# Editing a nanobody against a bacterial YigZ family protein

The target is a bacterial YigZ family protein: MTPITKPAEFQVTEQRSRFLAEARPAASLDEIKGVVAAKRKKLRKANHHVWACRFHDDQGRLVEQARDDGEVGRPGMALLELLRHEDLEGMLIVSRIFGGVKLGPGGVKRAFRAAAQGALGKLGARR

The starting nanobody, numbered sequentially like the target: QVQLQESGGGLVQAGGSLRLSCVASGRNLSDFATVWFRQAPGKERKFVAAILNENTSYAESVKGRFTISRDNAKNTVHLQMNSLKPEDTAVYYCHSRDYDTFLAYWGKGTQVTVSS

This is the structural model for those sequences.
């Protein structure tokens, strides 16, 4: 399992909604709570902060969590699947600013995944 | 099998321009994130620019000078590099990742040398 060592960000615009992704280090749920809280404060117009994490805790146990934050289409699990596929330790968080056009559950999931894939792509050389 | 081939590198004077190309065979780049990285002598490989569909991202050091684009008809991603500086001297690598198969693809790199 390869740790994410530095933050990487990518933005996707889909049907006027903005999806702001960050891949970053994370090694505890307390750290993740702080990251999510900071995103809520900084991105006041964002309607949803979807995230997933994958890391070993201080007892060596694997911790995996996914959160949809009220979004349809289970985008949190899509982010966790990316961390699993890449065999990464850390977190993905994608914040959505609604743009006035509904995407439906499949469209929502694809947009969150695309933004996260863009962020992960920027880490390619460092892993 | 996907193969990536970079071209367009060379020697250029500071303030000049180069256009790099990354041509893919085996799969369409339109469905993947394509990323340019560069590696200067004695330094780690660094992110330069990325494109996914119509969405782009740039390293701060190249914003306003470099433009990434995709030509789907030729299955090619371009990096237009303007206002080149000696600090841009590096080997430039094209990278793409297939998230359905877990395969990552790297080109062999193309040398860019910017002289003062």

All structures and binding effects here are computed predictions, and none is an experimental finding.

## L52T

Binder Leu52, in CDR2, packs against target Phe10 and Ala114. With L52T, the binder's predicted hold loosens sharply. No reliable pose emerges; threonine is probably too short and polar for this hydrophobic patch.

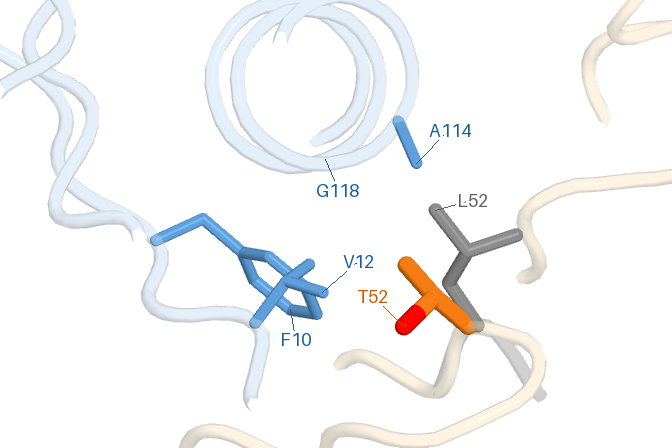
L52T beside target Phe10 and Ala114, with the old side chain gray, the new one orange and target residues blue. The close-ups each come from a single predicted structure, whose polar contacts are dashed; only those that persist from model to model count as bonds in the text.

## S57G

Ser57, in the binder's CDR2, touches target Phe10 and Lys122 and hydrogen-bonds to the lysine. S57G brings a steep decline in predicted binding, leaving the pose uncertain. Glycine lacks the hydroxyl and frees the backbone, and either could contribute.

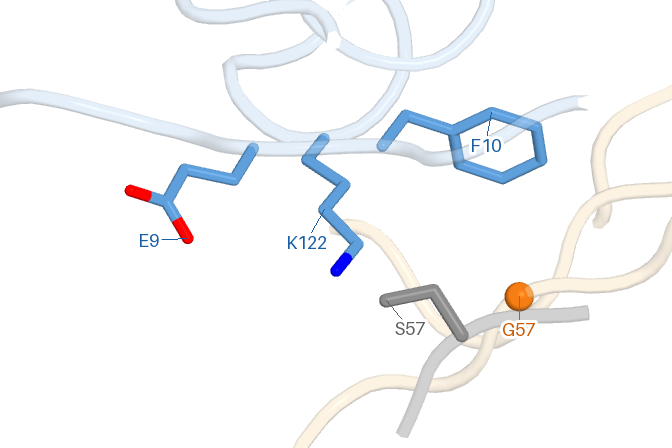
S57G with target Glu9, Phe10 and Lys122.

## F102Y

Binder Phe102, in CDR3, rests on target His85. After F102Y, the modelled interface is about as stable as before. Tyrosine keeps that contact, and its hydroxyl apparently adds little.

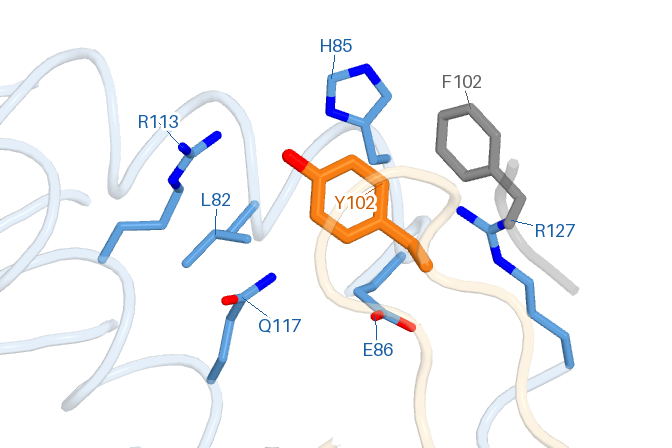
F102Y with target Leu82, His85 and Glu86.

## H95R

The binder's CDR3 His95 only grazes target Gly121 and Gly124. With H95R, the predicted hold is far weaker, and no dependable pose is found. A long, charged side chain may not fit so near the target's backbone.

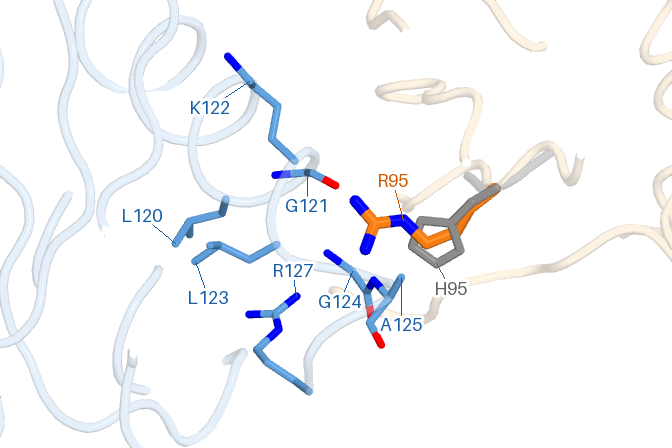
H95R with target Gly121, Lys122 and Gly124.

## Y99T

Binder Tyr99, in CDR3, contacts target Glu86 and Gln117, hydrogen-bonding to the latter's backbone. Y99T makes no appreciable change to predicted binding. Threonine retains only the Gln117 packing, while binder Phe102 gains target Leu82, perhaps compensating.

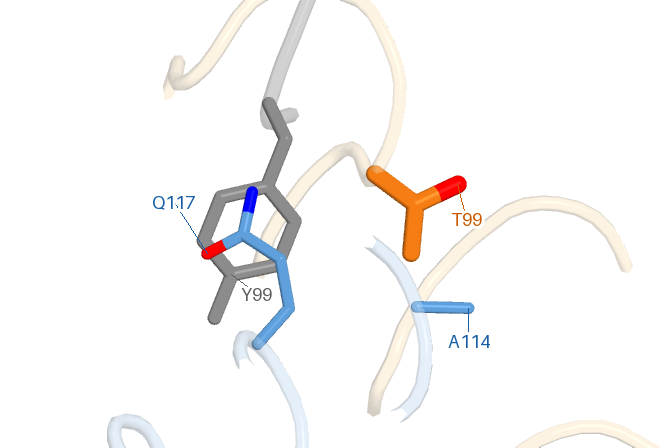
Y99T with target Ala114 and Gln117.

## R97S

Arg97, in the binder's CDR3, forms a salt bridge with target Glu86. After R97S, the modelled interface is much less stable and has no well-defined pose. Serine offers neither the charge nor the reach that the bridge presumably requires.

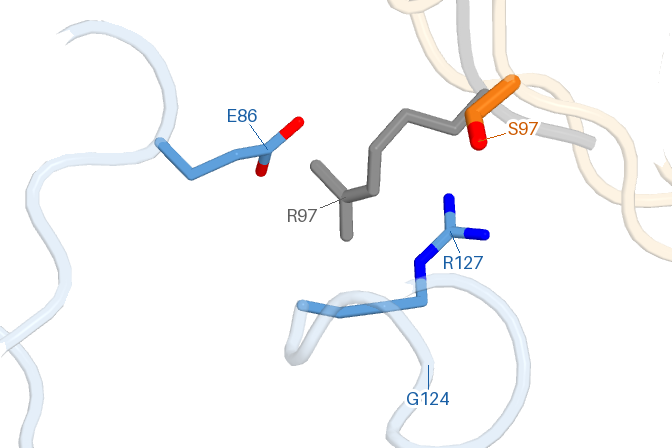
R97S with target Glu86, Gly124 and Arg127.

## Y99H

Y99H puts a smaller ring in place of binder Tyr99, which touches target Glu86 and Gln117. The predicted hold is essentially unchanged. Histidine packs on Gln117 and makes a backbone hydrogen bond with target Arg113. Binder Phe37 and Arg97 also shift their packing, suggesting that the interface adjusts without net gain.

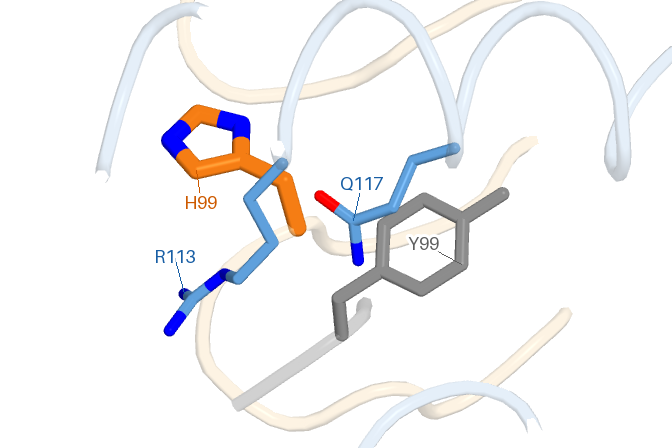
Y99H with target Arg113 and Gln117.

## S57T

S57T adds a methyl group to binder Ser57, which lies against target Phe10 and Lys122. The outcome for predicted binding is a large decline, with no trustworthy pose. Since the hydroxyl remains, this site appears to demand serine's shape as well as its chemistry.

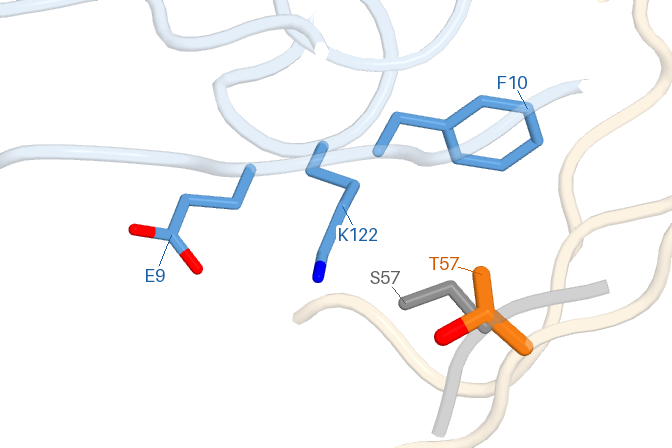
S57T with target Glu9, Phe10 and Lys122.

## R97Q

Binder Arg97 pairs with target Glu86. After R97Q, the computed interface is far less stable, and the binder cannot be placed reliably. Glutamine can donate hydrogen bonds but is shorter and neutral, so polarity alone seems insufficient.

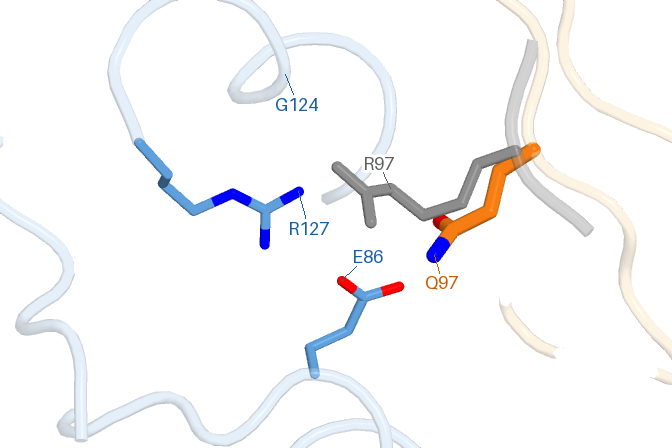
R97Q with target Glu86, Gly124 and Arg127.

## V35R

Binder Val35, in CDR1, sits on target Gly121. With V35R, the predicted hold loosens greatly, and no convincing pose remains. Glycine lets a partner approach the helix closely, probably leaving no room for arginine.

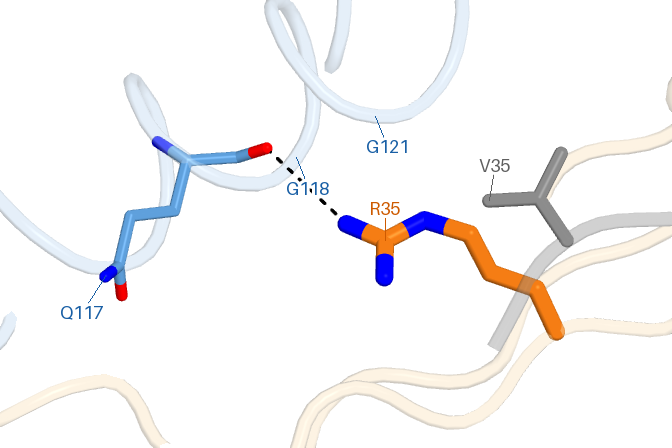
V35R with target Gln117, Gly118 and Gly121.

## A33V

Ala33, in the binder's CDR1, has no consistent target contact. A33V yields a large improvement in predicted binding and is carried forward in a new incumbent.

Valine packs against target Gln117 and Gly118, its two extra methyl groups likely filling a gap beside the helix. Binder Phe37 gains target Leu123. Binder Arg97 trades its packing on target Glu86 for contact with Leu120 and a hydrogen bond to Gln117, while keeping the salt bridge.

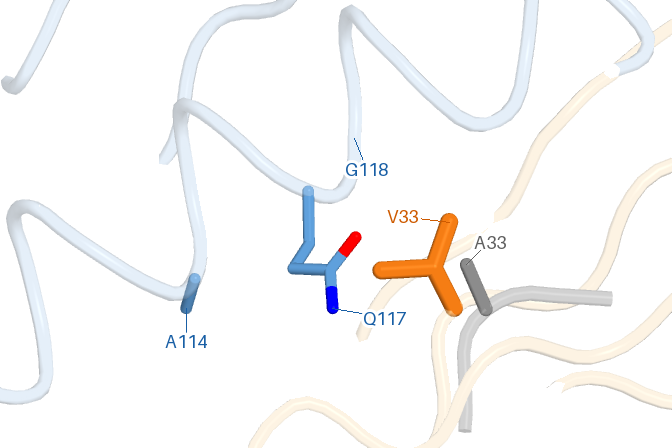
A33V with target Ala114, Gln117 and Gly118.

## F102L

Binder Phe102 now touches target Leu82, His85 and Arg113, with a backbone hydrogen bond to His85. After F102L, the modelled interface is similarly stable. Leucine keeps only the Leu82 and His85 packing, suggesting that an aromatic ring is optional.

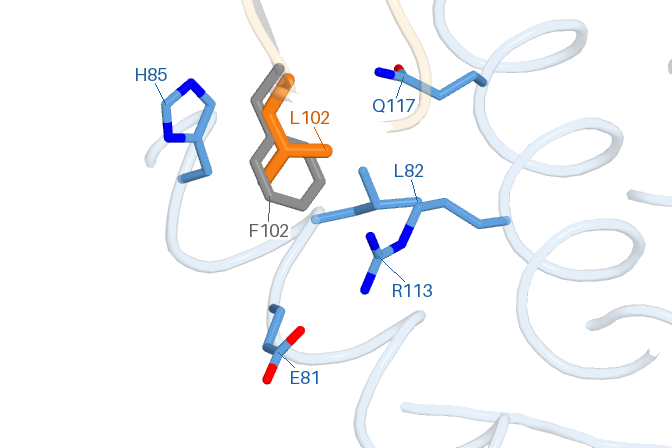
F102L with target Leu82, His85 and Arg113.

## R97F

The incumbent's Arg97 engages target Glu86, Gln117 and Leu120. With R97F, the predicted hold slackens markedly. Phenylalanine packs on target Glu86 and Ala125 but forms neither salt bridge nor hydrogen bond, and binder Tyr99 loses target Ala114. Bulk apparently cannot replace the charge missing from all three substitutes.

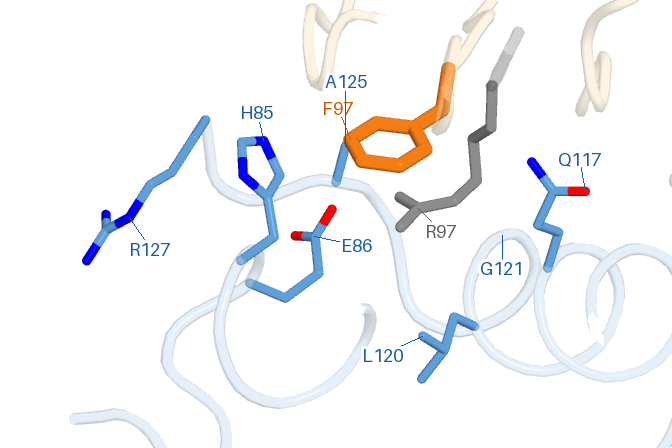
R97F with target Glu86, Gln117, Leu120 and Ala125.

## A104H

Binder Ala104, in CDR3, makes no lasting contact with the target. A104H improves predicted binding and joins A33V in the incumbent. Histidine hydrogen-bonds to target Glu86 and packs on Ala125. Its added reach probably outweighs the contact lost between binder framework residue Trp106 and target Gly124.

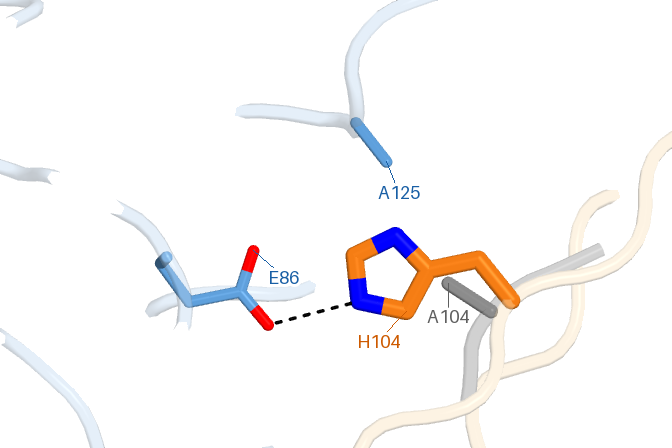
A104H with target Glu86 and Ala125.

## Y99F

Binder Tyr99 now packs on target Arg110, Ala114 and Gln117, and hydrogen-bonds to Arg110. After Y99F, the computed interface is about equally stable. Phenylalanine loses Arg110, keeps the other two and makes a backbone hydrogen bond with target Arg113. The hydroxyl seems dispensable.

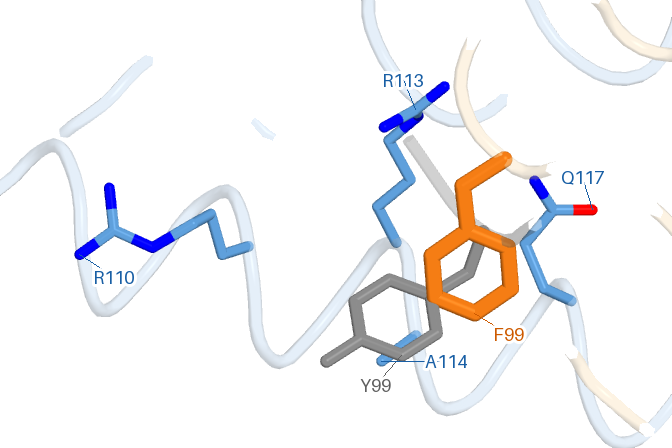
Y99F with target Arg110, Arg113, Ala114 and Gln117.

## Y99T with Val33 and His104

Y99T removes the binder ring lying against target Arg110, Ala114 and Gln117. The predicted hold tightens, and the incumbent takes on the edit.

Threonine touches Ala114 and forms a backbone hydrogen bond with target Arg113. Binder Trp106 regains target Gly124 and hydrogen-bonds to the backbone of Ala125, although binder His104 loses its bond to target Glu86. A smaller residue may let CDR3 settle differently. The same edit made little difference in the starting design, so its value appears to depend on one or both intervening edits.

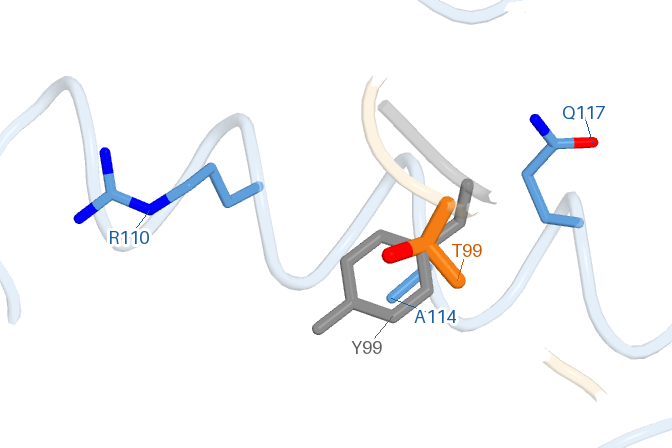
Y99T with target Arg110, Ala114 and Gln117.

## F102L with Thr99 and His104

The incumbent's Phe102 contacts target Glu81, Leu82 and His85. F102L leaves predicted binding much as it was. Leucine drops Glu81, binder Thr99 exchanges target Ala114 for Gln117, and binder His104 recovers its bond to target Glu86. These and other shifts seem to cancel.

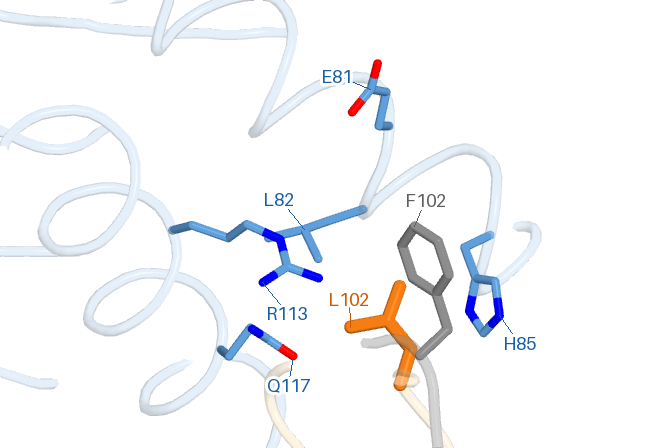
F102L with target Glu81, Leu82 and His85.

## S57W

Binder Ser57 still touches target Phe10 and hydrogen-bonds to Lys122. After S57W, the modelled interface is far less stable. Tryptophan packs on target Phe10 and Gln11 and bonds to the Gln11 backbone, but Lys122 is lost, and binder Asn55 leaves Phe10. As with glycine and threonine, serine's particular fit seems hard to reproduce.

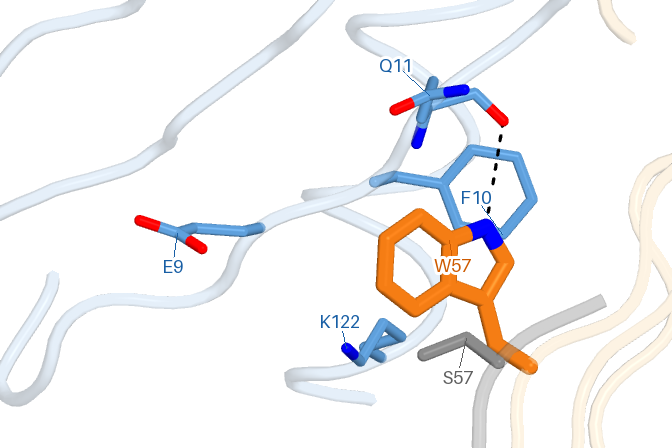
S57W with target Phe10, Gln11 and Lys122.

## The resulting design

The best candidate carries A33V, A104H and Y99T. It has a confidently modelled interface and is predicted to bind far better than the starting nanobody.

Its sequence: QVQLQESGGGLVQAGGSLRLSCVASGRNLSDFVTVWFRQAPGKERKFVAAILNENTSYAESVKGRFTISRDNAKNTVHLQMNSLKPEDTAVYYCHSRDTDTFLHYWGKGTQVTVSS

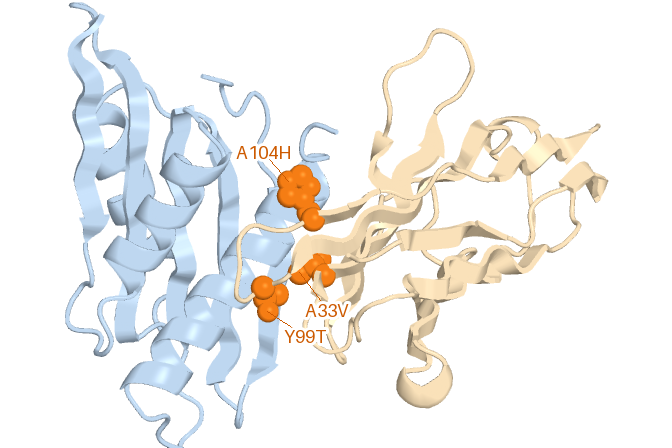
The final complex, with the target pale blue, the binder pale orange and side chains that differ from the start as orange spheres.

## What this target wants from a binder

Against the target helix bearing Gln117, Gly118 and Gly121, the predictions favor compact hydrophobic side chains, namely valine at binder positions 33 and 35. Binder framework residues Phe37, Phe47 and Trp106, none of them varied, cover the stretch from target Lys122 onward.

The models also favor keeping binder Arg97 as the charged partner of target Glu86, Leu52 against target Phe10 and Ala114, and Ser57 hydrogen-bonded to target Lys122. Histidine is preferred to alanine at binder position 104, though its final contacts do not explain why. Threonine is favored at 99 once Val33 and His104 are present, while 102 accepts phenylalanine, tyrosine or leucine against target His85.

The predictions argue against arginine at binder positions 35 and 95, a neutral residue at 97, a short polar one at 52, and even modest changes of shape at 57.